# An antibody Fv against a DUF6894 family protein

Much of this site consists of strands and loops, where exposed backbone groups lie among small hydrophobic patches and charged side chains. A binder has to replace the water around the polar groups with hydrogen bonds of its own while also covering the nonpolar surface. The target was a DUF6894 family protein from Methylorubrum populi, possibly a single domain of it.

Target sequence: MPRYFFDIHDGISVLDNHGRYLKDICEAKSDAMRIASIYATKPEMIGLSGGAIVINIRSADGSEVATVRLIFTIDDNPLQILP

Starting Fv: VH: QVQLQQSDAELVKPGASVKISCKASGYNFTNHLMHWVKQKPEQGLEWIGYINPAIGNAKYNEKFKGKATLTADKSSSTAYMQLNSLTSEDSAVYFCKMSSGAYWGQGTTLTVSS VL: DIVMTQSQKFMSTSLGNRVSVTCKASQNLYFFLAWFQQKPGQSPKTLIYSASRRFSGVPDRFTGSGSGTDFTLTINNVQSEDLAEYFCQQYETKPLTFGGGTKLEIK

Co-folded model of the target and the binder:
Amino acid sequence: MPRYFFDIHDGISVLDNHGRYLKDICEAKSDAMRIASIYATKPEMIGLSGGAIVINIRSADGSEVATVRLIFTIDDNPLQILP
Amino acid sequence: QVQLQQSDAELVKPGASVKISCKASGYNFTNHLMHWVKQKPEQGLEWIGYINPAIGNAKYNEKFKGKATLTADKSSSTAYMQLNSLTSEDSAVYFCKMSSGAYWGQGTTLTVSS
Amino acid sequence: DIVMTQSQKFMSTSLGNRVSVTCKASQNLYFFLAWFQQKPGQSPKTLIYSASRRFSGVPDRFTGSGSGTDFTLTINNVQSEDLAEYFCQQYETKPLTFGGGTKLEIK
Repeated sequence: MPRYFFDIHDGISVLDNHGRYLKDICEAKSDAMRIASIYATKPEMIGLSGGAIVINIRSADGSEVATVRLIFTIDDNPLQILP
Repeated sequence: QVQLQQSDAELVKPGASVKISCKASGYNFTNHLMHWVKQKPEQGLEWIGYINPAIGNAKYNEKFKGKATLTADKSSSTAYMQLNSLTSEDSAVYFCKMSSGAYWGQGTTLTVSS
Repeated sequence: DIVMTQSQKFMSTSLGNRVSVTCKASQNLYFFLAWFQQKPGQSPKTLIYSASRRFSGVPDRFTGSGSGTDFTLTINNVQSEDLAEYFCQQYETKPLTFGGGTKLEIK
């Protein structure tokens, strides 16, 4: 099974030196989306108006094979008196 | 405490090459990209590129391809930038920095003078 | 390349005031923007990343706001040590690009 590495970029890069053995690039993209969503739910993201998290997927030879971007907004809605 | 210690200022002649070092301490060197930035007085800041110190792959601003070569030595936690075929336009202060928005080195002044 | 514009090259203020430094991008950055402070004779220091997140050790009187193409660094209760040049930088796409800078003077 190919090995893929998932580098996280949210302004402070965290490089993956361990990797995961996955069936193909489609599974790697799915895993990258899951990693990004976990980062978006971290407590320090609460209270921000939004953010962006980037996962660069590298193959074993070091080449960048895909980039997954999770971009989100958080909008406060005012209290409504009448519907 | 994170520290990026750069090599001393350089005075060199046109046509020469120089290799600027950036020694990292206070964090795991292979866990973060190392960027390089050029600053000329009154001309602002330019991004040169970055290196992934774990695998040695580099990405360059097209403007600096052929001018700059980025390398890293994991065993010494040191990143290097080599600048080739120097001209007076290369006279500047050069910074290493960890990641896109983290720590900066103290800078290395390069003077190219005939 | 994404052009980063800081329309005010110079700003002057007094201790305790509130100032805002603006930065405009030629393309949508989403939140991929950082702010740096450079004091005379020193290397830059990171203040803000991801448009609004303060870097470690940065006083809370520095706040970042905005998204997309319009971004603001706000300095509340300006202190004498805030005498510096302030740069924005985008990291949405390569090549990474910087604004031209805004020099803050304190009377």

All structures and outcomes here were computed, and none was tested experimentally.

Binder residues are labelled VH or VL, and residues without a chain label belong to the target. Numbering is sequential along each chain and follows no antibody scheme. Each candidate was made from, and compared with, the best design up to that point, called the baseline.

## Around target Ile12 and Ser13

The first candidate was VH Ser99Asp, in CDR-H3. The serine lay against Ile12 and hydrogen bonded to the backbone of Ser13. Predicted binding was greatly improved, and this became the baseline. The aspartate kept those contacts, packed against Ser13 and bonded to its side chain, while VL Ser50 lost a bond to the Asp10 backbone. A carboxylate is a stronger acceptor than a hydroxyl, which may suit the donors that Ser13 offers.

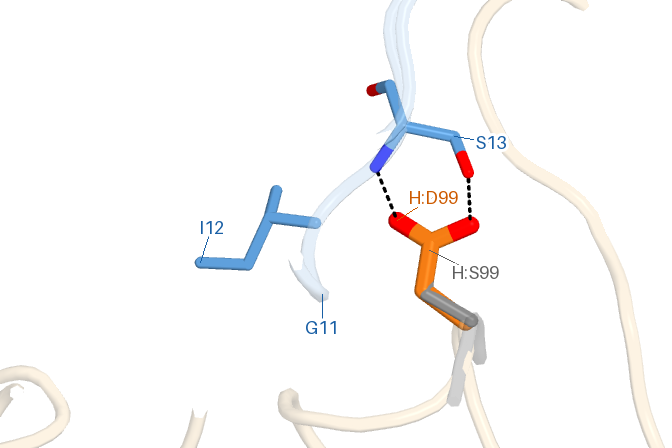
VH Ser99Asp beside Gly11, Ile12 and Ser13, with the old side chain in gray, the new one in orange and target residues in blue. In every panel, a dashed line is a polar contact in that particular model; only those that persist from model to model count as bonds in the text.

VL Phe55Val replaced a CDR-L2 ring that rested on Ile12. The candidate was expected to be a much weaker binder. Valine made no lasting contact with the target. Although hydrophobic, it was probably too short to cover the isoleucine.

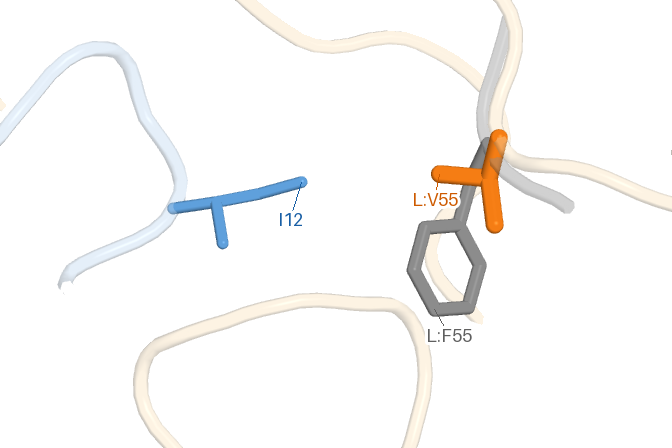
VL Phe55Val near target Ile12.

## CDR-H1 and CDR-H2

In CDR-H2, VH Ala54Ser added a hydroxyl to a residue that only grazed Asn17. Predicted binding was essentially unchanged, so the baseline stayed. The serine did hydrogen bond to Asn17, but such a bond may do little more than replace one to water.

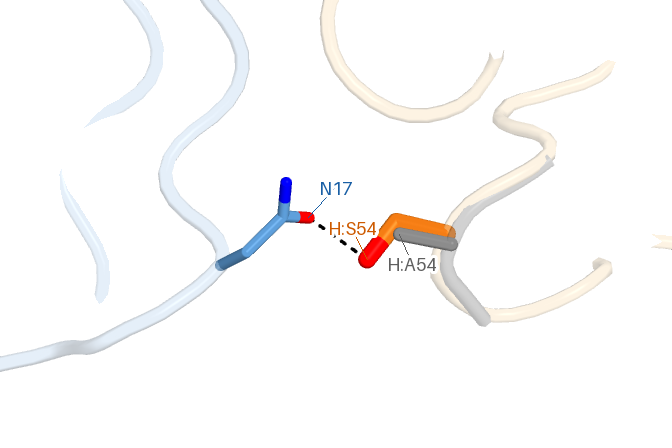
VH Ala54Ser near target Asn17.

VH Leu33Val shortened a CDR-H1 side chain that, in this baseline, touched His9 and Leu15. The change was expected to hurt. Valine still met Leu15 but no longer reached His9, which suggests that leucine's extra length filled this part of the surface better.

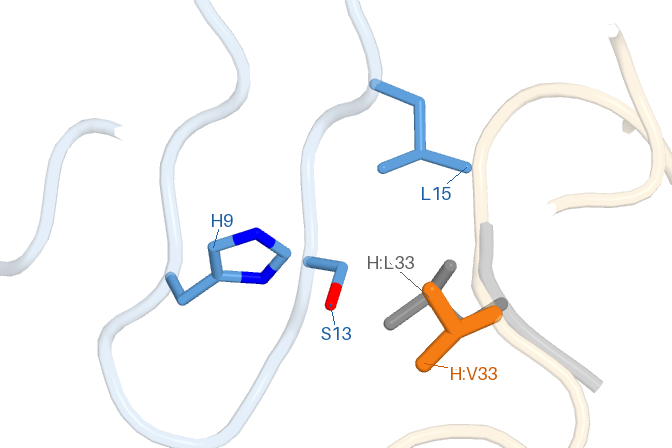
VH Leu33Val with target His9, Ser13 and Leu15.

VH Asn57Gln lengthened a CDR-H2 amide that was hydrogen bonded to the backbone of Gly62. By the model, the candidate was about as likely to bind as the baseline, and it was not adopted. Glutamine lost the bond and merely brushed Gly62 and Ser63, so that bond apparently contributed little.

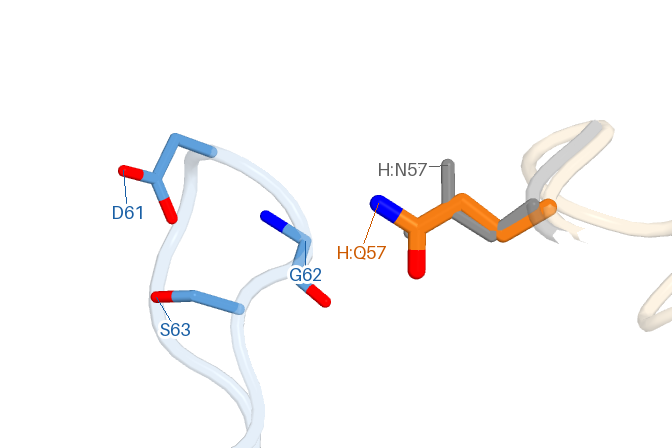
VH Asn57Gln beside target Asp61, Gly62 and Ser63.

Back in CDR-H1, VH His32Tyr exchanged an imidazole that hydrogen bonded to the Ser13 backbone. Predicted binding was sharply reduced. Tyrosine leaned on Ser13 and Val14 without making the bond. Contacts also disappeared between VH Ile55 and Arg58, VH Asn57 and Gly62, and VH Asp99 and Ile12. The larger ring probably left a backbone group without its partner and shifted the way VH sat on the target.

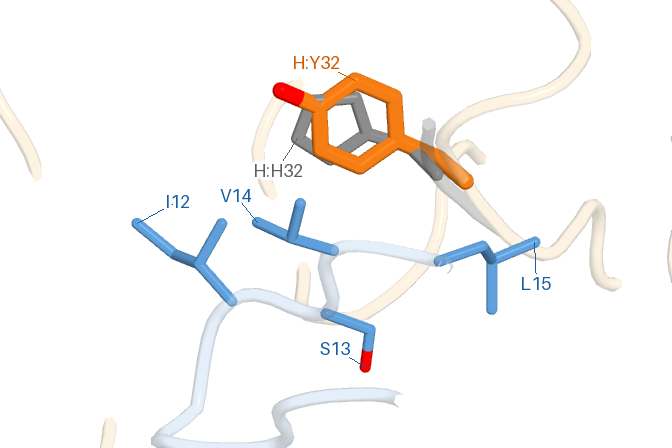
VH His32Tyr along target Ile12, Ser13, Val14 and Leu15.

## The Asp10–Gly11 loop of the target

VH Gly101Ala put a methyl group on a CDR-H3 residue whose backbone bonded to the backbone of Gly11. The candidate was predicted to bind more tightly and became the baseline, carrying VH Ser99Asp/Gly101Ala. Alanine preserved the bond and also packed against Gly11. VL Tyr91 gained packing on Asp10 and a bond to its backbone, while VL Tyr49 lost touch with Gly11. The methyl probably filled space left by the target's glycine, and it may also have stiffened CDR-H3.

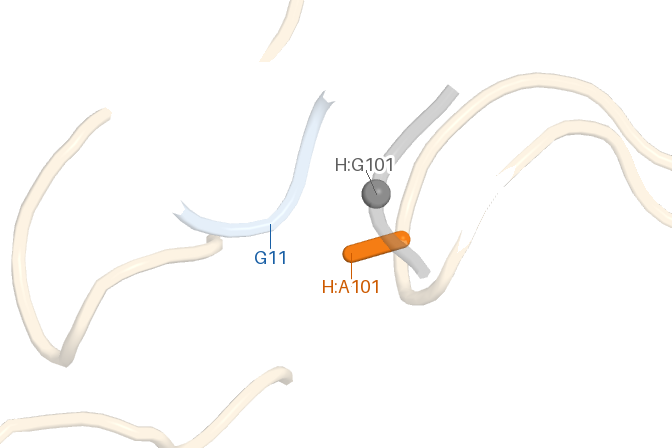
VH Gly101Ala next to target Gly11.

VL Ser50Leu enlarged a CDR-L2 residue that by then had only a glancing contact with Asp10. The change was expected to make little difference and was not kept. Leucine reached Asp10, Met45 and Ala52, while VL Arg53 came away from Leu48. The new packing may have been offset by that loss, or by the cost of covering a charged group with hydrocarbon.

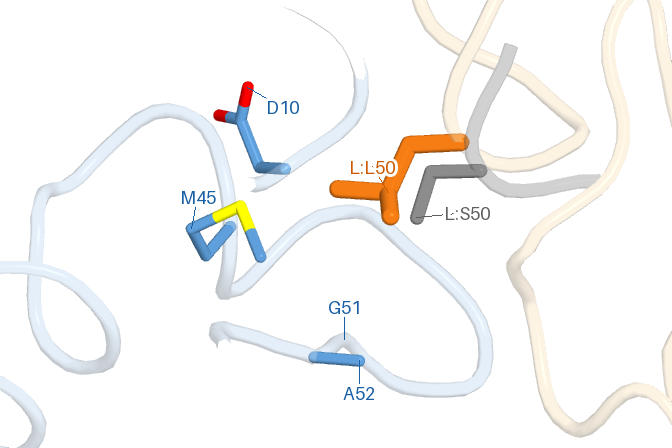
VL Ser50Leu among target Asp10, Met45, Gly51 and Ala52.

## CDR-H1 at target Asn17

VH Thr30Tyr placed a ring at a position that, in this baseline, bonded to Asn17 only through its own backbone. Predicted binding stayed about level, and threonine was retained. The backbone bond survived and the ring found no partner, presumably because it pointed away from the target. Elsewhere, VL Arg53 traded its contact with Leu48 for a bond to the Glu44 backbone.

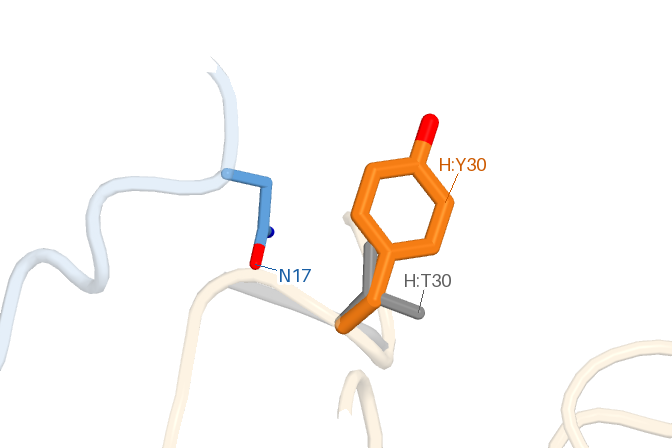
VH Thr30Tyr near target Asn17.

## The aromatic face of VL

VL Tyr91Lys, in CDR-L3, replaced a tyrosine that lay over Asp10 and Gly11 and bonded to the Asp10 backbone. The model made this candidate far less likely to bind. Lysine bonded to the Gly11 backbone but formed no salt bridge with Asp10. VL Tyr49 regained Gly11, whereas VH Ile55, VH Asn57 and VH Asp99 lost their contacts with Arg58, Gly62 and Ile12, respectively. A flexible, charged chain probably could not stand in for a flat ring that helped position both domains.

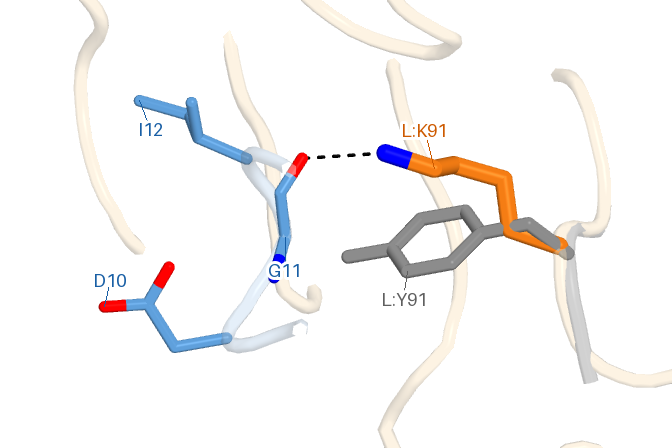
VL Tyr91Lys with target Asp10, Gly11 and Ile12.

In CDR-L1, VL Phe32Tyr added a hydroxyl to a ring seated on Ala52 and Val54. The result was expected to be a weaker binder. Tyrosine covered the same residues, but its hydroxyl gained no bond to the target, and VL Tyr91 lost its bond to the Asp10 backbone. The polar group may have been costly to bury on this nonpolar patch, or may have nudged the neighbouring ring.

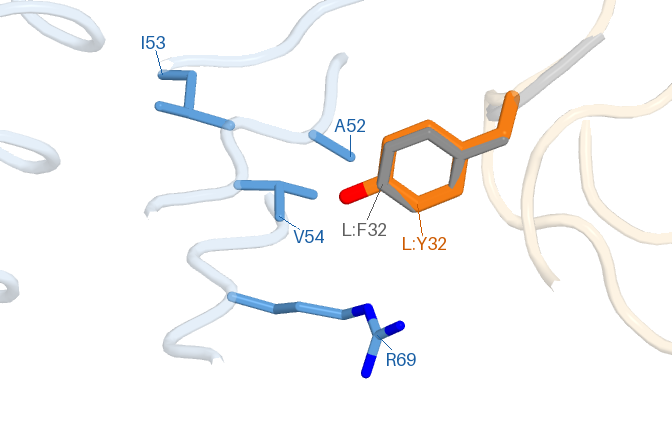
VL Phe32Tyr with target Ala52, Ile53, Val54 and Arg69.

## CDR-H3 at target Ser13

VH Asp99Ser restored the original serine, now with VH Ala101 present. The aspartate had packed against Ile12 and Ser13 and bonded to the latter's backbone and side chain. Predicted binding was reduced, and aspartate stayed. Serine made the same contacts, so their presence alone did not explain the difference. VL Tyr91 lost its hold on Asp10, while VH Leu33 gained contact with His9 and the VL Glu92 backbone bonded to Arg69. Aspartate may have made stronger bonds or held the surrounding loops in a better arrangement.

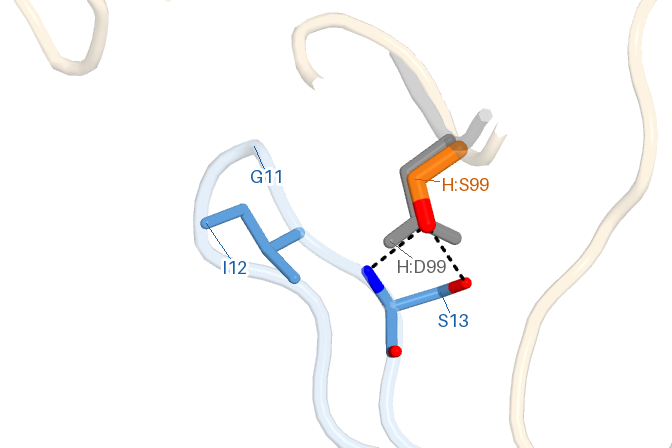
VH Asp99Ser beside target Gly11, Ile12 and Ser13.

## Polar surfaces at target Glu64, Asp10 and Asn17

VH Tyr50Lys introduced a positive charge in CDR-H2, where the tyrosine only skimmed Glu64. The change was expected neither to help nor to hurt, and the baseline stood. Lysine made no persistent contact with the target. Having an opposite charge nearby was apparently not enough to fix a flexible side chain in a salt bridge.

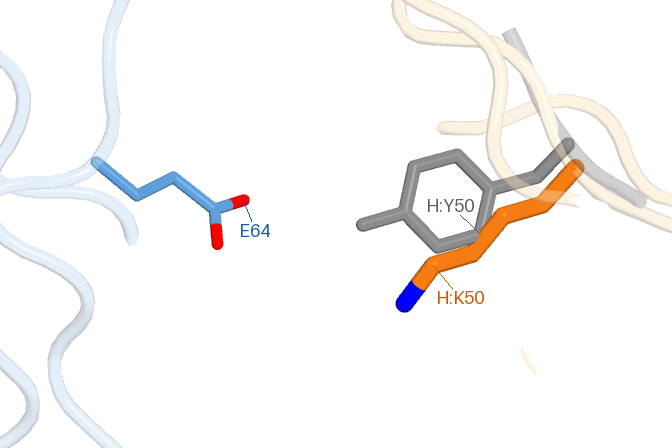
VH Tyr50Lys near target Glu64.

VL Arg53Glu reversed the charge of a CDR-L2 residue that formed a salt bridge with Asp10 and rested on Leu48. This candidate was predicted to bind more weakly. Glutamate lost these interactions and made only faint contact with Glu44, Ile46 and Gly47. VL Phe31 picked up Ala52, and VH Ile55 lost Arg58. The likely cause was the missing salt bridge, compounded by placing a negative charge near Asp10 and Glu44.

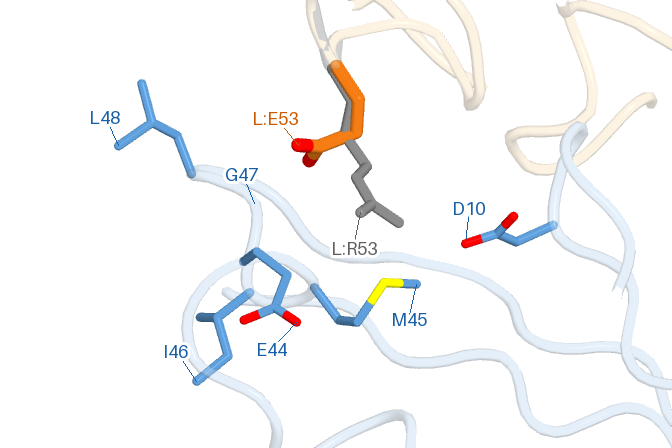
VL Arg53Glu with target Asp10, Glu44, Met45, Ile46, Gly47 and Leu48.

VH Thr30Ala trimmed the CDR-H1 residue whose backbone bonded to Asn17. Predicted binding was about the same, and the change was not adopted. The bond remained, as it had with tyrosine, which suggests that the side chain here mattered little.

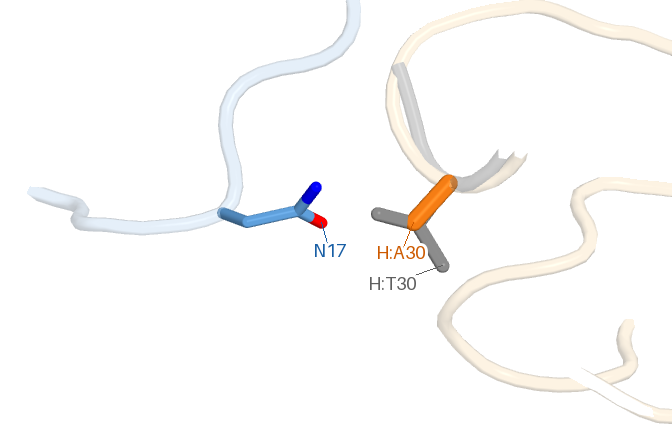
VH Thr30Ala near target Asn17.

## What the target wants from a binder

The best design carried VH Ser99Asp/Gly101Ala with VL unchanged. It was predicted to bind far more tightly than the starting Fv, and its interface was modelled with confidence.

Final Fv: VH: QVQLQQSDAELVKPGASVKISCKASGYNFTNHLMHWVKQKPEQGLEWIGYINPAIGNAKYNEKFKGKATLTADKSSSTAYMQLNSLTSEDSAVYFCKMDSAAYWGQGTTLTVSS VL: DIVMTQSQKFMSTSLGNRVSVTCKASQNLYFFLAWFQQKPGQSPKTLIYSASRRFSGVPDRFTGSGSGTDFTLTINNVQSEDLAEYFCQQYETKPLTFGGGTKLEIK

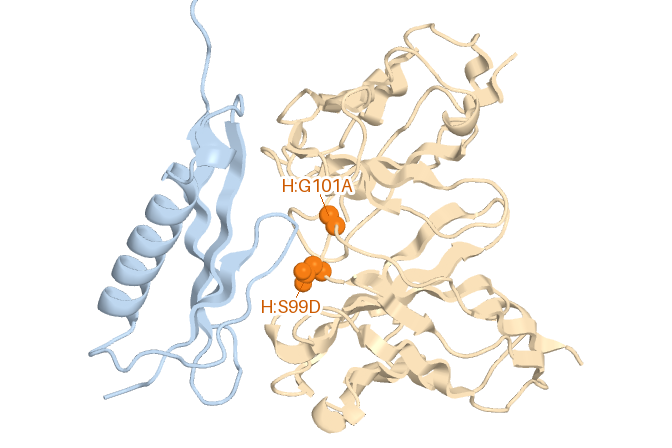
The final complex, with the target in pale blue, the binder in pale orange and the side chains that differ from the start as orange spheres.

The predictions favored a close fit to the target segment from Asp10 to Leu15. Its polar groups were best met by aspartate at VH 99 and histidine at VH 32, both bonding to Ser13, and by alanine at VH 101 against Gly11. Tyrosine at VL 91 covered Asp10 and Gly11, and arginine at VL 53 paired with the charge of Asp10.

On the nonpolar patches, the predictions favored phenylalanine at VL 55 over Ile12, leucine at VH 33 on Leu15, and phenylalanine at VL 32 on Ala52 and Val54. Other contacts, including VH Asn31 with Leu15 and Asn17, VL Tyr30 with Ile71 and VL Glu92 with Arg69, were present but never varied.

The changes to avoid, by the model, were shortening the hydrophobic side chains at VL 55 and VH 33, putting tyrosine at VH 32 or VL 32, replacing the VL 91 ring with lysine, and making VL 53 acidic. VH 30, 50, 54 and 57 and VL 50 tolerated the substitutions tried, but even new hydrogen bonds or extra packing there brought no predicted gain.